Scientist: The target is a DUF397 domain-containing protein from Streptosporangiaceae, possibly just one domain of it: MVNPADLRAANIDNLIWRKSSFTANNGQCVEVADIPGLTAVAIRDSKNTGLPAARVSVSAWSAFLRALATEQLSAHHADPALDGRTLPSKTQPLEKAELYAVDLSDVTWLAAPGSNPEDRVEISYFALGAVALRDPAHADLRYTDREWDAFRRGVLADEFA

The starting minibinder is: QYLYEEFYKKMTPEQKKQYDEYERLYDEIAQFVRENPGVSISNPEMKRLMDRYRDAIEEYFYQ

Co-folded model of the target and the binder:
Amino acid sequence: MVNPADLRAANIDNLIWRKSSFTANNGQCVEVADIPGLTAVAIRDSKNTGLPAARVSVSAWSAFLRALATEQLSAHHADPALDGRTLPSKTQPLEKAELYAVDLSDVTWLAAPGSNPEDRVEISYFALGAVALRDPAHADLRYTDREWDAFRRGVLADEFA
Amino acid sequence: QYLYEEFYKKMTPEQKKQYDEYERLYDEIAQFVRENPGVSISNPEMKRLMDRYRDAIEEYFYQ
């Protein structure tokens, strides 16, 4: 079991970050890294690496991935209007700065069933399929629908286990 | 990008009307967010726009 204080204090400056093979060539994506010396992972926004990374145990991460892969965290269950599965569009999605400008105080947060609120990944579908991701230490990461779709495809392809 | 061109060209005229309305609503919501930094999903205009978008999604994807 990972000690919460050790997790919060871990140096993540020089980790080896992974991204989905479905990520577009522009590098905008969910990135995940193992934290050396702990059984834990860090999650970041590759477009905003100065933001605090989310940090959870490997067991919490595995539970999250399993819930995502088995459609237990789909937008359809929360609100169909926030569904990130859209037809191809010539319209440009919201920019990252615009995503980070939205007030999330009223959103619904989803987590793996039976998960520990002190060690879990939480997500919210908050606008046009965009996803917010947080951890217990209050990381605040936001991803476009295209970034999240690429991540989901990677999870289904078992790229983050 | 290339999926959009392939996908759209195969649509019937009625499907194109439905898809164009869906895309227009997407643009309208995106514009509202751009014009209103700090907006929440509980904002009344945001809720109204999202309801219209939900109806368009349900008409196109879930019928």

Where does it sit?

Colleague: Along the target's loop from L87 to L94, extending to E98, the stretch from A101 to V107, and F126 and L128. All structures and binding outcomes here are computed predictions, with nothing measured in an assay.

Scientist: Take D27E with V33I, in the binder's second helix. D27 hydrogen-bonds to target T91, and V33 rests on L94. Is predicted affinity enhanced?

Colleague: Yes, enhanced, so both edits carry forward. E27 only grazes T91, I33 stays on L94, and binder I41 adds contact with D106. The larger isoleucine may fill the space by L94 better, though either edit could be responsible.

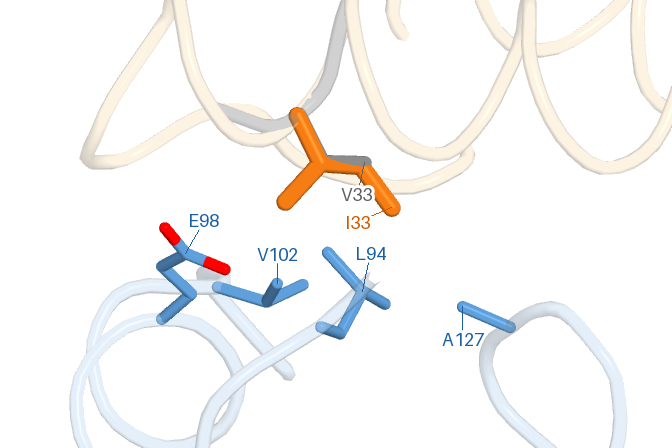
V33I near target L94, E98, V102 and A127, with the old side chain gray, the new one orange and target residues blue. The close-ups each come from a single predicted structure, whose polar contacts are dashed; the text counts only contacts that most of the models share.

Scientist: What about Y22W with S40D? Binder Y22 lies against target L87 and hydrogen-bonds to its backbone, while S40, in the binder's loop, touches D103. Stronger or weaker?

Colleague: Much weaker in the prediction, with no reliable placement on the target. Tryptophan lacks the tyrosine hydroxyl, and aspartate beside D103 could bring charge repulsion.

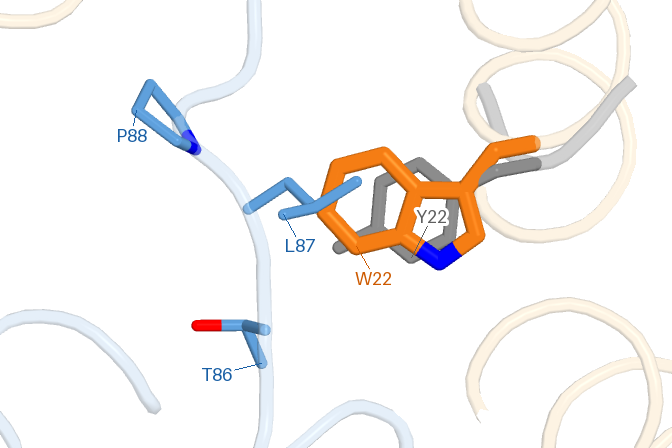
Y22W with target T86, L87 and P88.

Scientist: In I29M with R54F, binder I29 touches target L128, and R54, in the third helix, touches D79 and A81. Does predicted binding drop?

Colleague: Yes, it drops. The binder sits differently, with M29 still on L128 and F54 against A75, H76, Y125 and G129. Losing a positive charge near D79 may favor this shift.

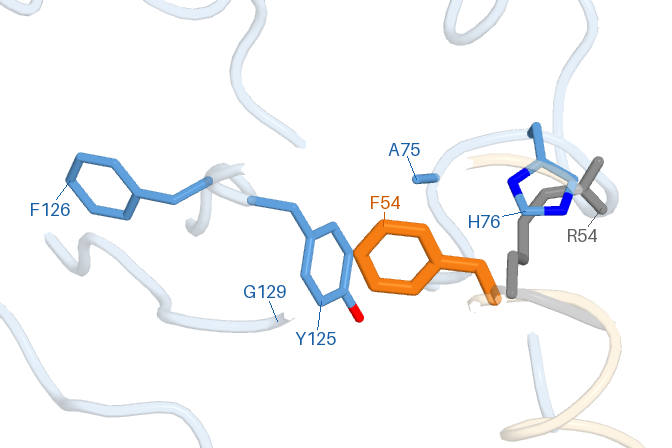
R54F with target A75, H76, Y125, F126 and G129.

Scientist: Binder A30 sits against target L94, and S42 hydrogen-bonds to D106. Does A30E with S42A hurt?

Colleague: Yes, it hurts predicted binding badly, and no dependable pose emerges. Glutamate probably fits poorly against leucine, and alanine cannot supply serine's hydrogen bond.

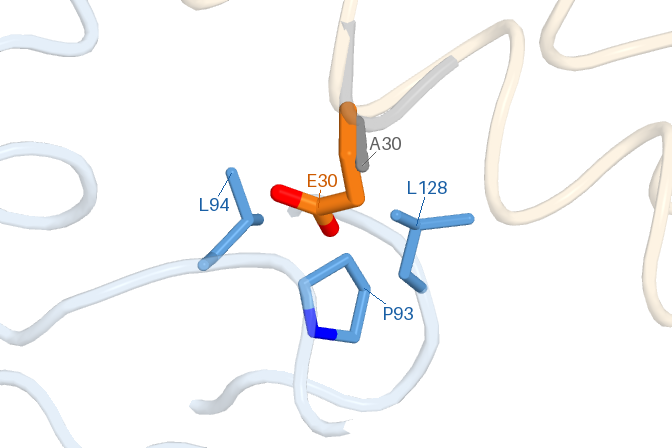
A30E with target P93, L94 and L128.

Scientist: Consider F7L with Y26F. F7, in the binder's first helix, covers target L87 and P88. Y26 touches P93 and L128 and hydrogen-bonds to D145. Is affinity enhanced over the best design so far?

Colleague: No, it is predicted to be comparable, and the edits are not kept. L7 has no lasting contact, and F26 meets the target's F22, R153 and L156. Because the pose changes, this says little about whether the original pose tolerates either edit.

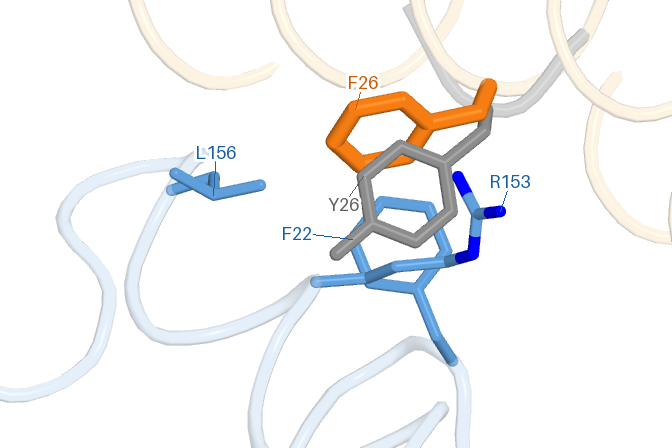
Y26F with target F22, R153 and L156.

Scientist: Binder R34 forms a salt bridge with target E98, and Y53 leans on L128. Is R34E with Y53F stronger or weaker?

Colleague: Far weaker, as modelled, and the binder's position is uncertain. Turning attraction to E98 into repulsion is a plausible cause, although Y53's lost hydroxyl may matter too.

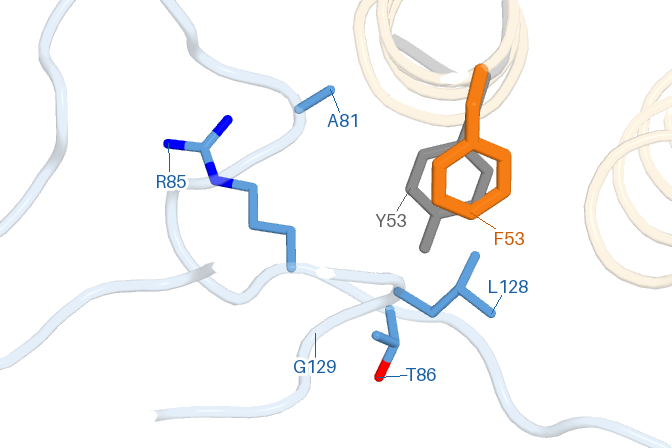
Y53F with target A81, R85, T86, L128 and G129.

Scientist: M50E and E58A are both in the binder's third helix. M50 brushes target F126, A127 and L128, and E58 skims P80. Does binding drop?

Colleague: No, predicted binding climbs, making this the best design so far. E50 touches A127 and hydrogen-bonds to the L128 backbone, while A58 makes no regular contact. Binder Y26 gains packing on D145 and I41 on F126, though A30 leaves L94. A carboxylate can accept a backbone NH, so E50 may anchor the helix, but its effect isn't separated from E58A's.

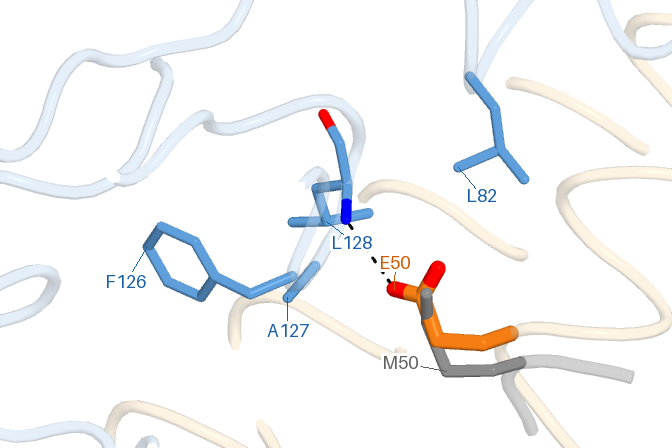
M50E with target L82, F126, A127 and L128.

Scientist: Binder Y19 touches target P88 and hydrogen-bonds to its backbone, and F61 lies on R85 and L87. Does Y19L with F61I hurt?

Colleague: No, predicted binding is essentially unchanged, and neither is adopted. L19 hardly reaches P88, and I61 keeps L87. Binder Y4 picks up P88, perhaps compensating, while E23 trades its T91 hydrogen bond for packing.

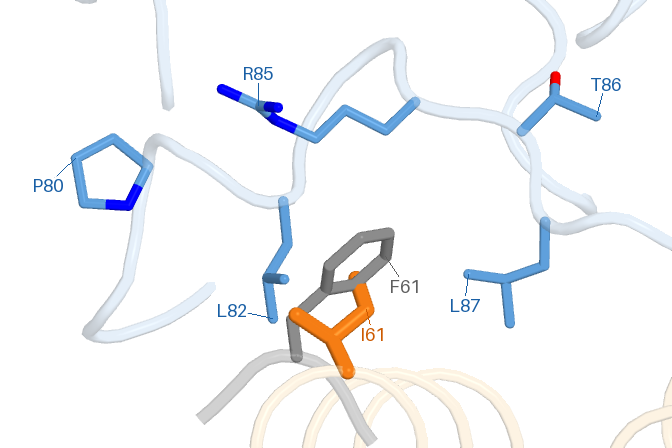
F61I with target P80, L82, R85, T86 and L87.

Scientist: Now E23Q with G38A. Binder E23 hydrogen-bonds to target S89, T91 and the K90 backbone. G38, in the binder's loop, pairs backbone to backbone with A101. Is affinity enhanced?

Colleague: No, predicted affinity is greatly diminished, without a trustworthy pose. Glutamine exchanges an accepting oxygen for a donor group, which may upset those bonds. Alanine may also resist a backbone shape that glycine allows.

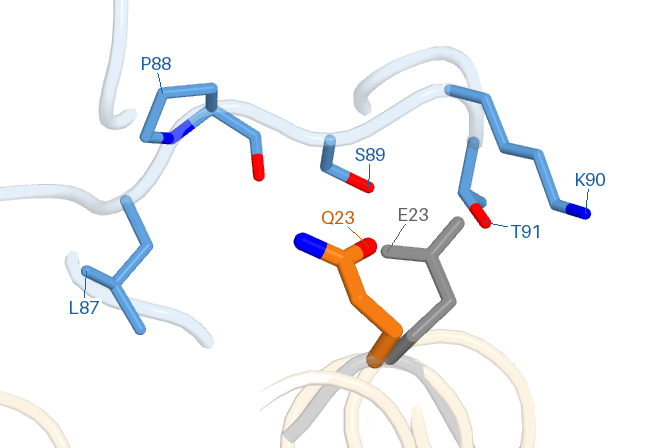
E23Q with target L87, P88, S89, K90 and T91.

Scientist: L3I and F61L lie at opposite ends of the binder. L3 has no consistent contact at this point, and F61 touches target R85 and L87. Stronger or weaker?

Colleague: Stronger in the prediction, and both are kept. I3 reaches P88, and L61 settles on L82. Binder Y4 gains P88 and A30 regains L94, while Y22 loses packing on L87, E50 loses it on A127, and E23 swaps its T91 hydrogen bond for packing. Better hydrophobic fit at either end could explain the gain.

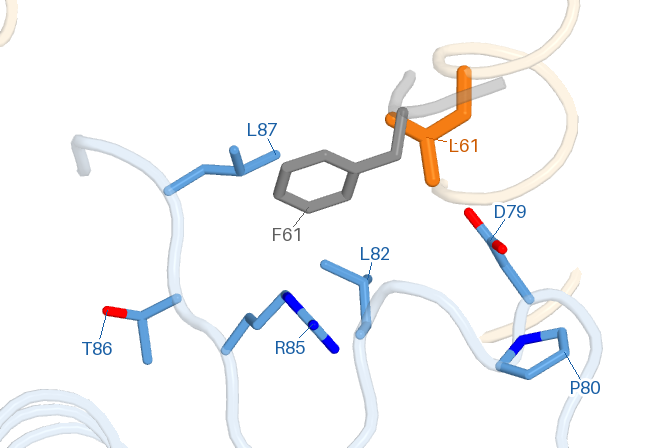
F61L with target D79, P80, L82, R85, T86 and L87.

Scientist: With binder F7 on target L87 and P88, and L61 on L82, does F7Q with L61A make binding drop?

Colleague: Yes, predicted binding drops sharply. Neither new residue holds on to the target, and binder I3 loses P88. New hydrogen bonds from Y4 to the S89 backbone and E23 to T91 apparently cannot replace the hydrophobic packing.

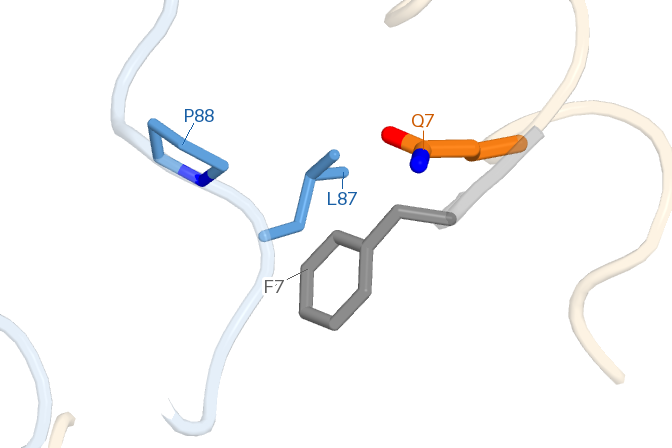
F7Q with target L87 and P88.

Scientist: Binder I33 touches target L94, and E50 hydrogen-bonds to the L128 backbone. Does I33V with E50Q hurt?

Colleague: Yes, the predicted loss is large. V33 still touches L94, and Q50 bonds to both the F126 and L128 backbones and touches A127, although binder I3 and Y4 lose P88. The contacts at the edited positions don't explain the loss. Isoleucine's bulk or glutamate's charge may matter, since each also figured in an earlier gain.

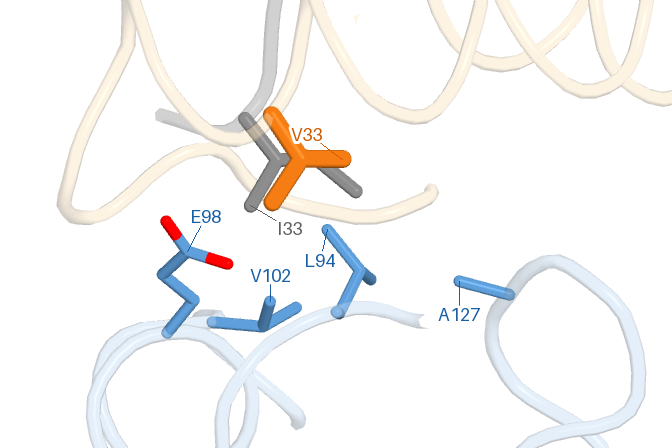
I33V with target L94, E98, V102 and A127.

Scientist: How about Y19W with E23Q? Binder Y19 touches target L87 and bonds to the P88 backbone. E23 bonds to S89 and the K90 backbone and touches T91. Is affinity enhanced?

Colleague: No, it is expected to be much diminished. W19 keeps only L87, Q23 keeps only S89, and binder Y26 loses D145. Both variants containing E23Q fare badly, suggesting the carboxylate matters, though it never changes alone.

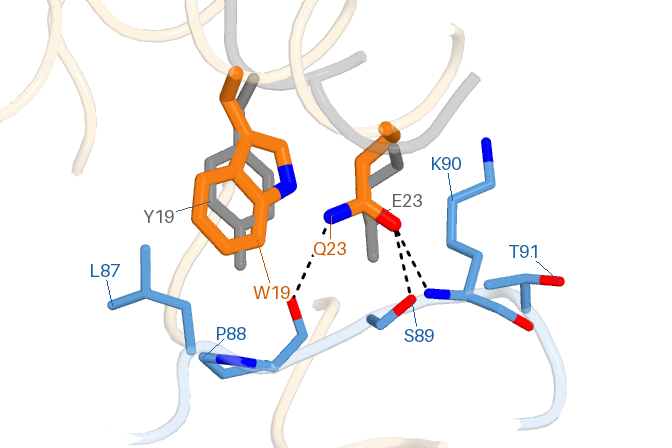
E23Q and Y19W with target L87, P88, S89, K90 and T91.

Scientist: Binder I3 rests on target P88, and Y4 spans P88, S89 and K90. Is I3H with Y4V stronger or weaker?

Colleague: Weaker, by the prediction. H3 loses P88, while V4 keeps the same neighbors. Binder Y22 gains hydrogen bonds to T86 and the L87 backbone, but F7 leaves L87 and A30 leaves L94. A more polar residue beside a smaller one probably covers this loop less well.

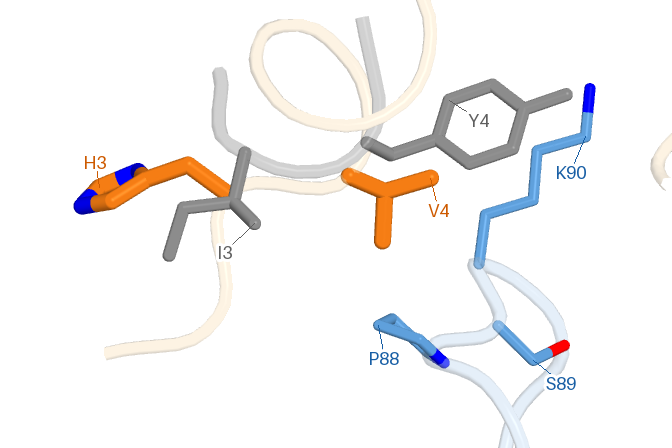
I3H and Y4V with target P88, S89 and K90.

Scientist: Take F7L with S42D. Binder F7 covers target L87 and P88, and S42 hydrogen-bonds to D106. Does binding drop?

Colleague: Yes, it drops steeply in the prediction, leaving no convincing pose. Aspartate facing D106 should repel it. F7L appeared earlier without a net loss, which casts suspicion on S42D, but that was in another pose.

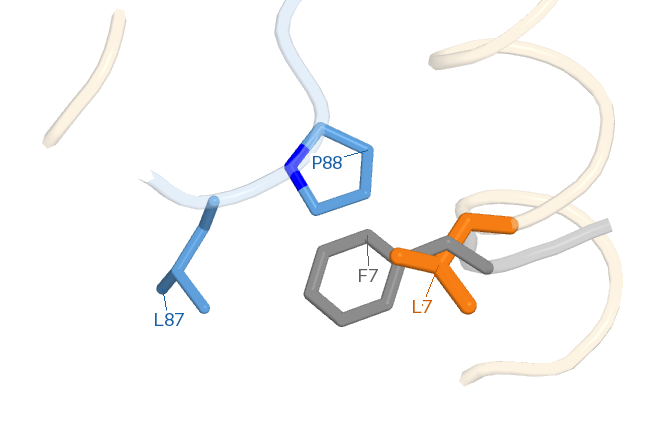
F7L with target L87 and P88.

Scientist: Binder Y4 lies along target P88, S89 and K90, and R34 pairs with E98. Does Y4F with R34M hurt?

Colleague: Yes, predicted binding suffers heavily, and the binder cannot be placed with confidence. Methionine cannot form the salt bridge, whose loss is common to both R34 variants. Y4F may contribute as well.

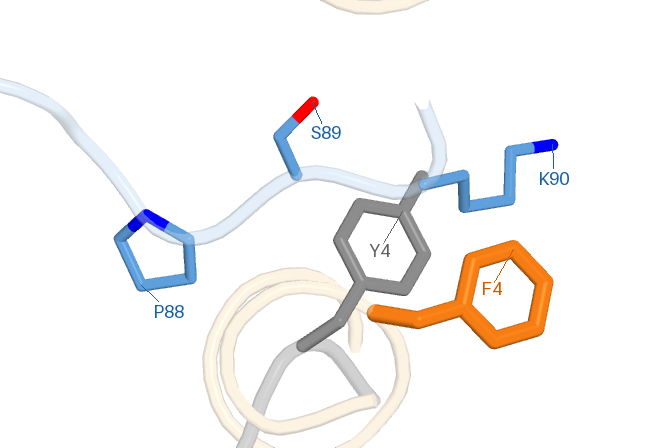
Y4F with target P88, S89 and K90.

Scientist: Which design is best overall?

Colleague: The one carrying L3I, D27E, V33I, M50E, E58A and F61L. It is predicted to bind far better than the start, with a confidently modelled interface: QYIYEEFYKKMTPEQKKQYDEYERLYEEIAQFIRENPGVSISNPEMKRLEDRYRDAIAEYLYQ

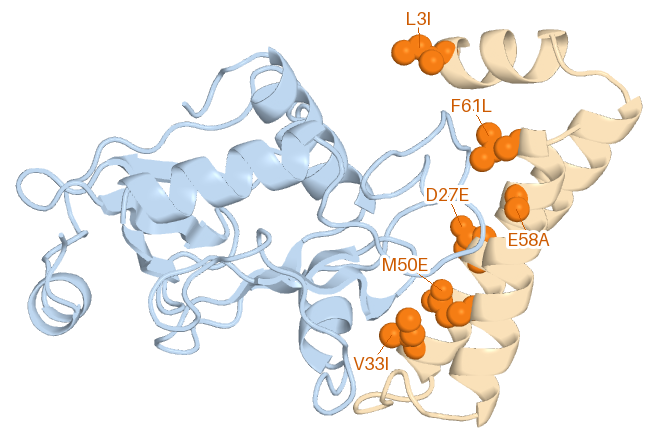
The final complex, with the target pale blue, the binder pale orange and side chains that differ from the start as orange spheres.

Scientist: So what does this target want from a binder?

Colleague: The predictions favor hydrophobic cover on its nonpolar residues: binder I3, Y4 and F7 around L87 and P88, A30 and I33 on L94, I29 and Y53 on L128, I41 on V107 and F126, and I57 and L61 on L82.

They also favor matched polar partners: binder E23 for S89 and the K90 backbone, Y26 for D145, positively charged R34 for E98, S42 for D106, and E50 for the L128 backbone. The backbones of binder G38 and V39 pair with A101 and D103.

They disfavor acids facing E98, D103 or D106, glutamine in place of binder E23 or E50, and stripping hydrophobic cover from P88 and L82. Since the edits come in pairs, each single-position preference remains an inference.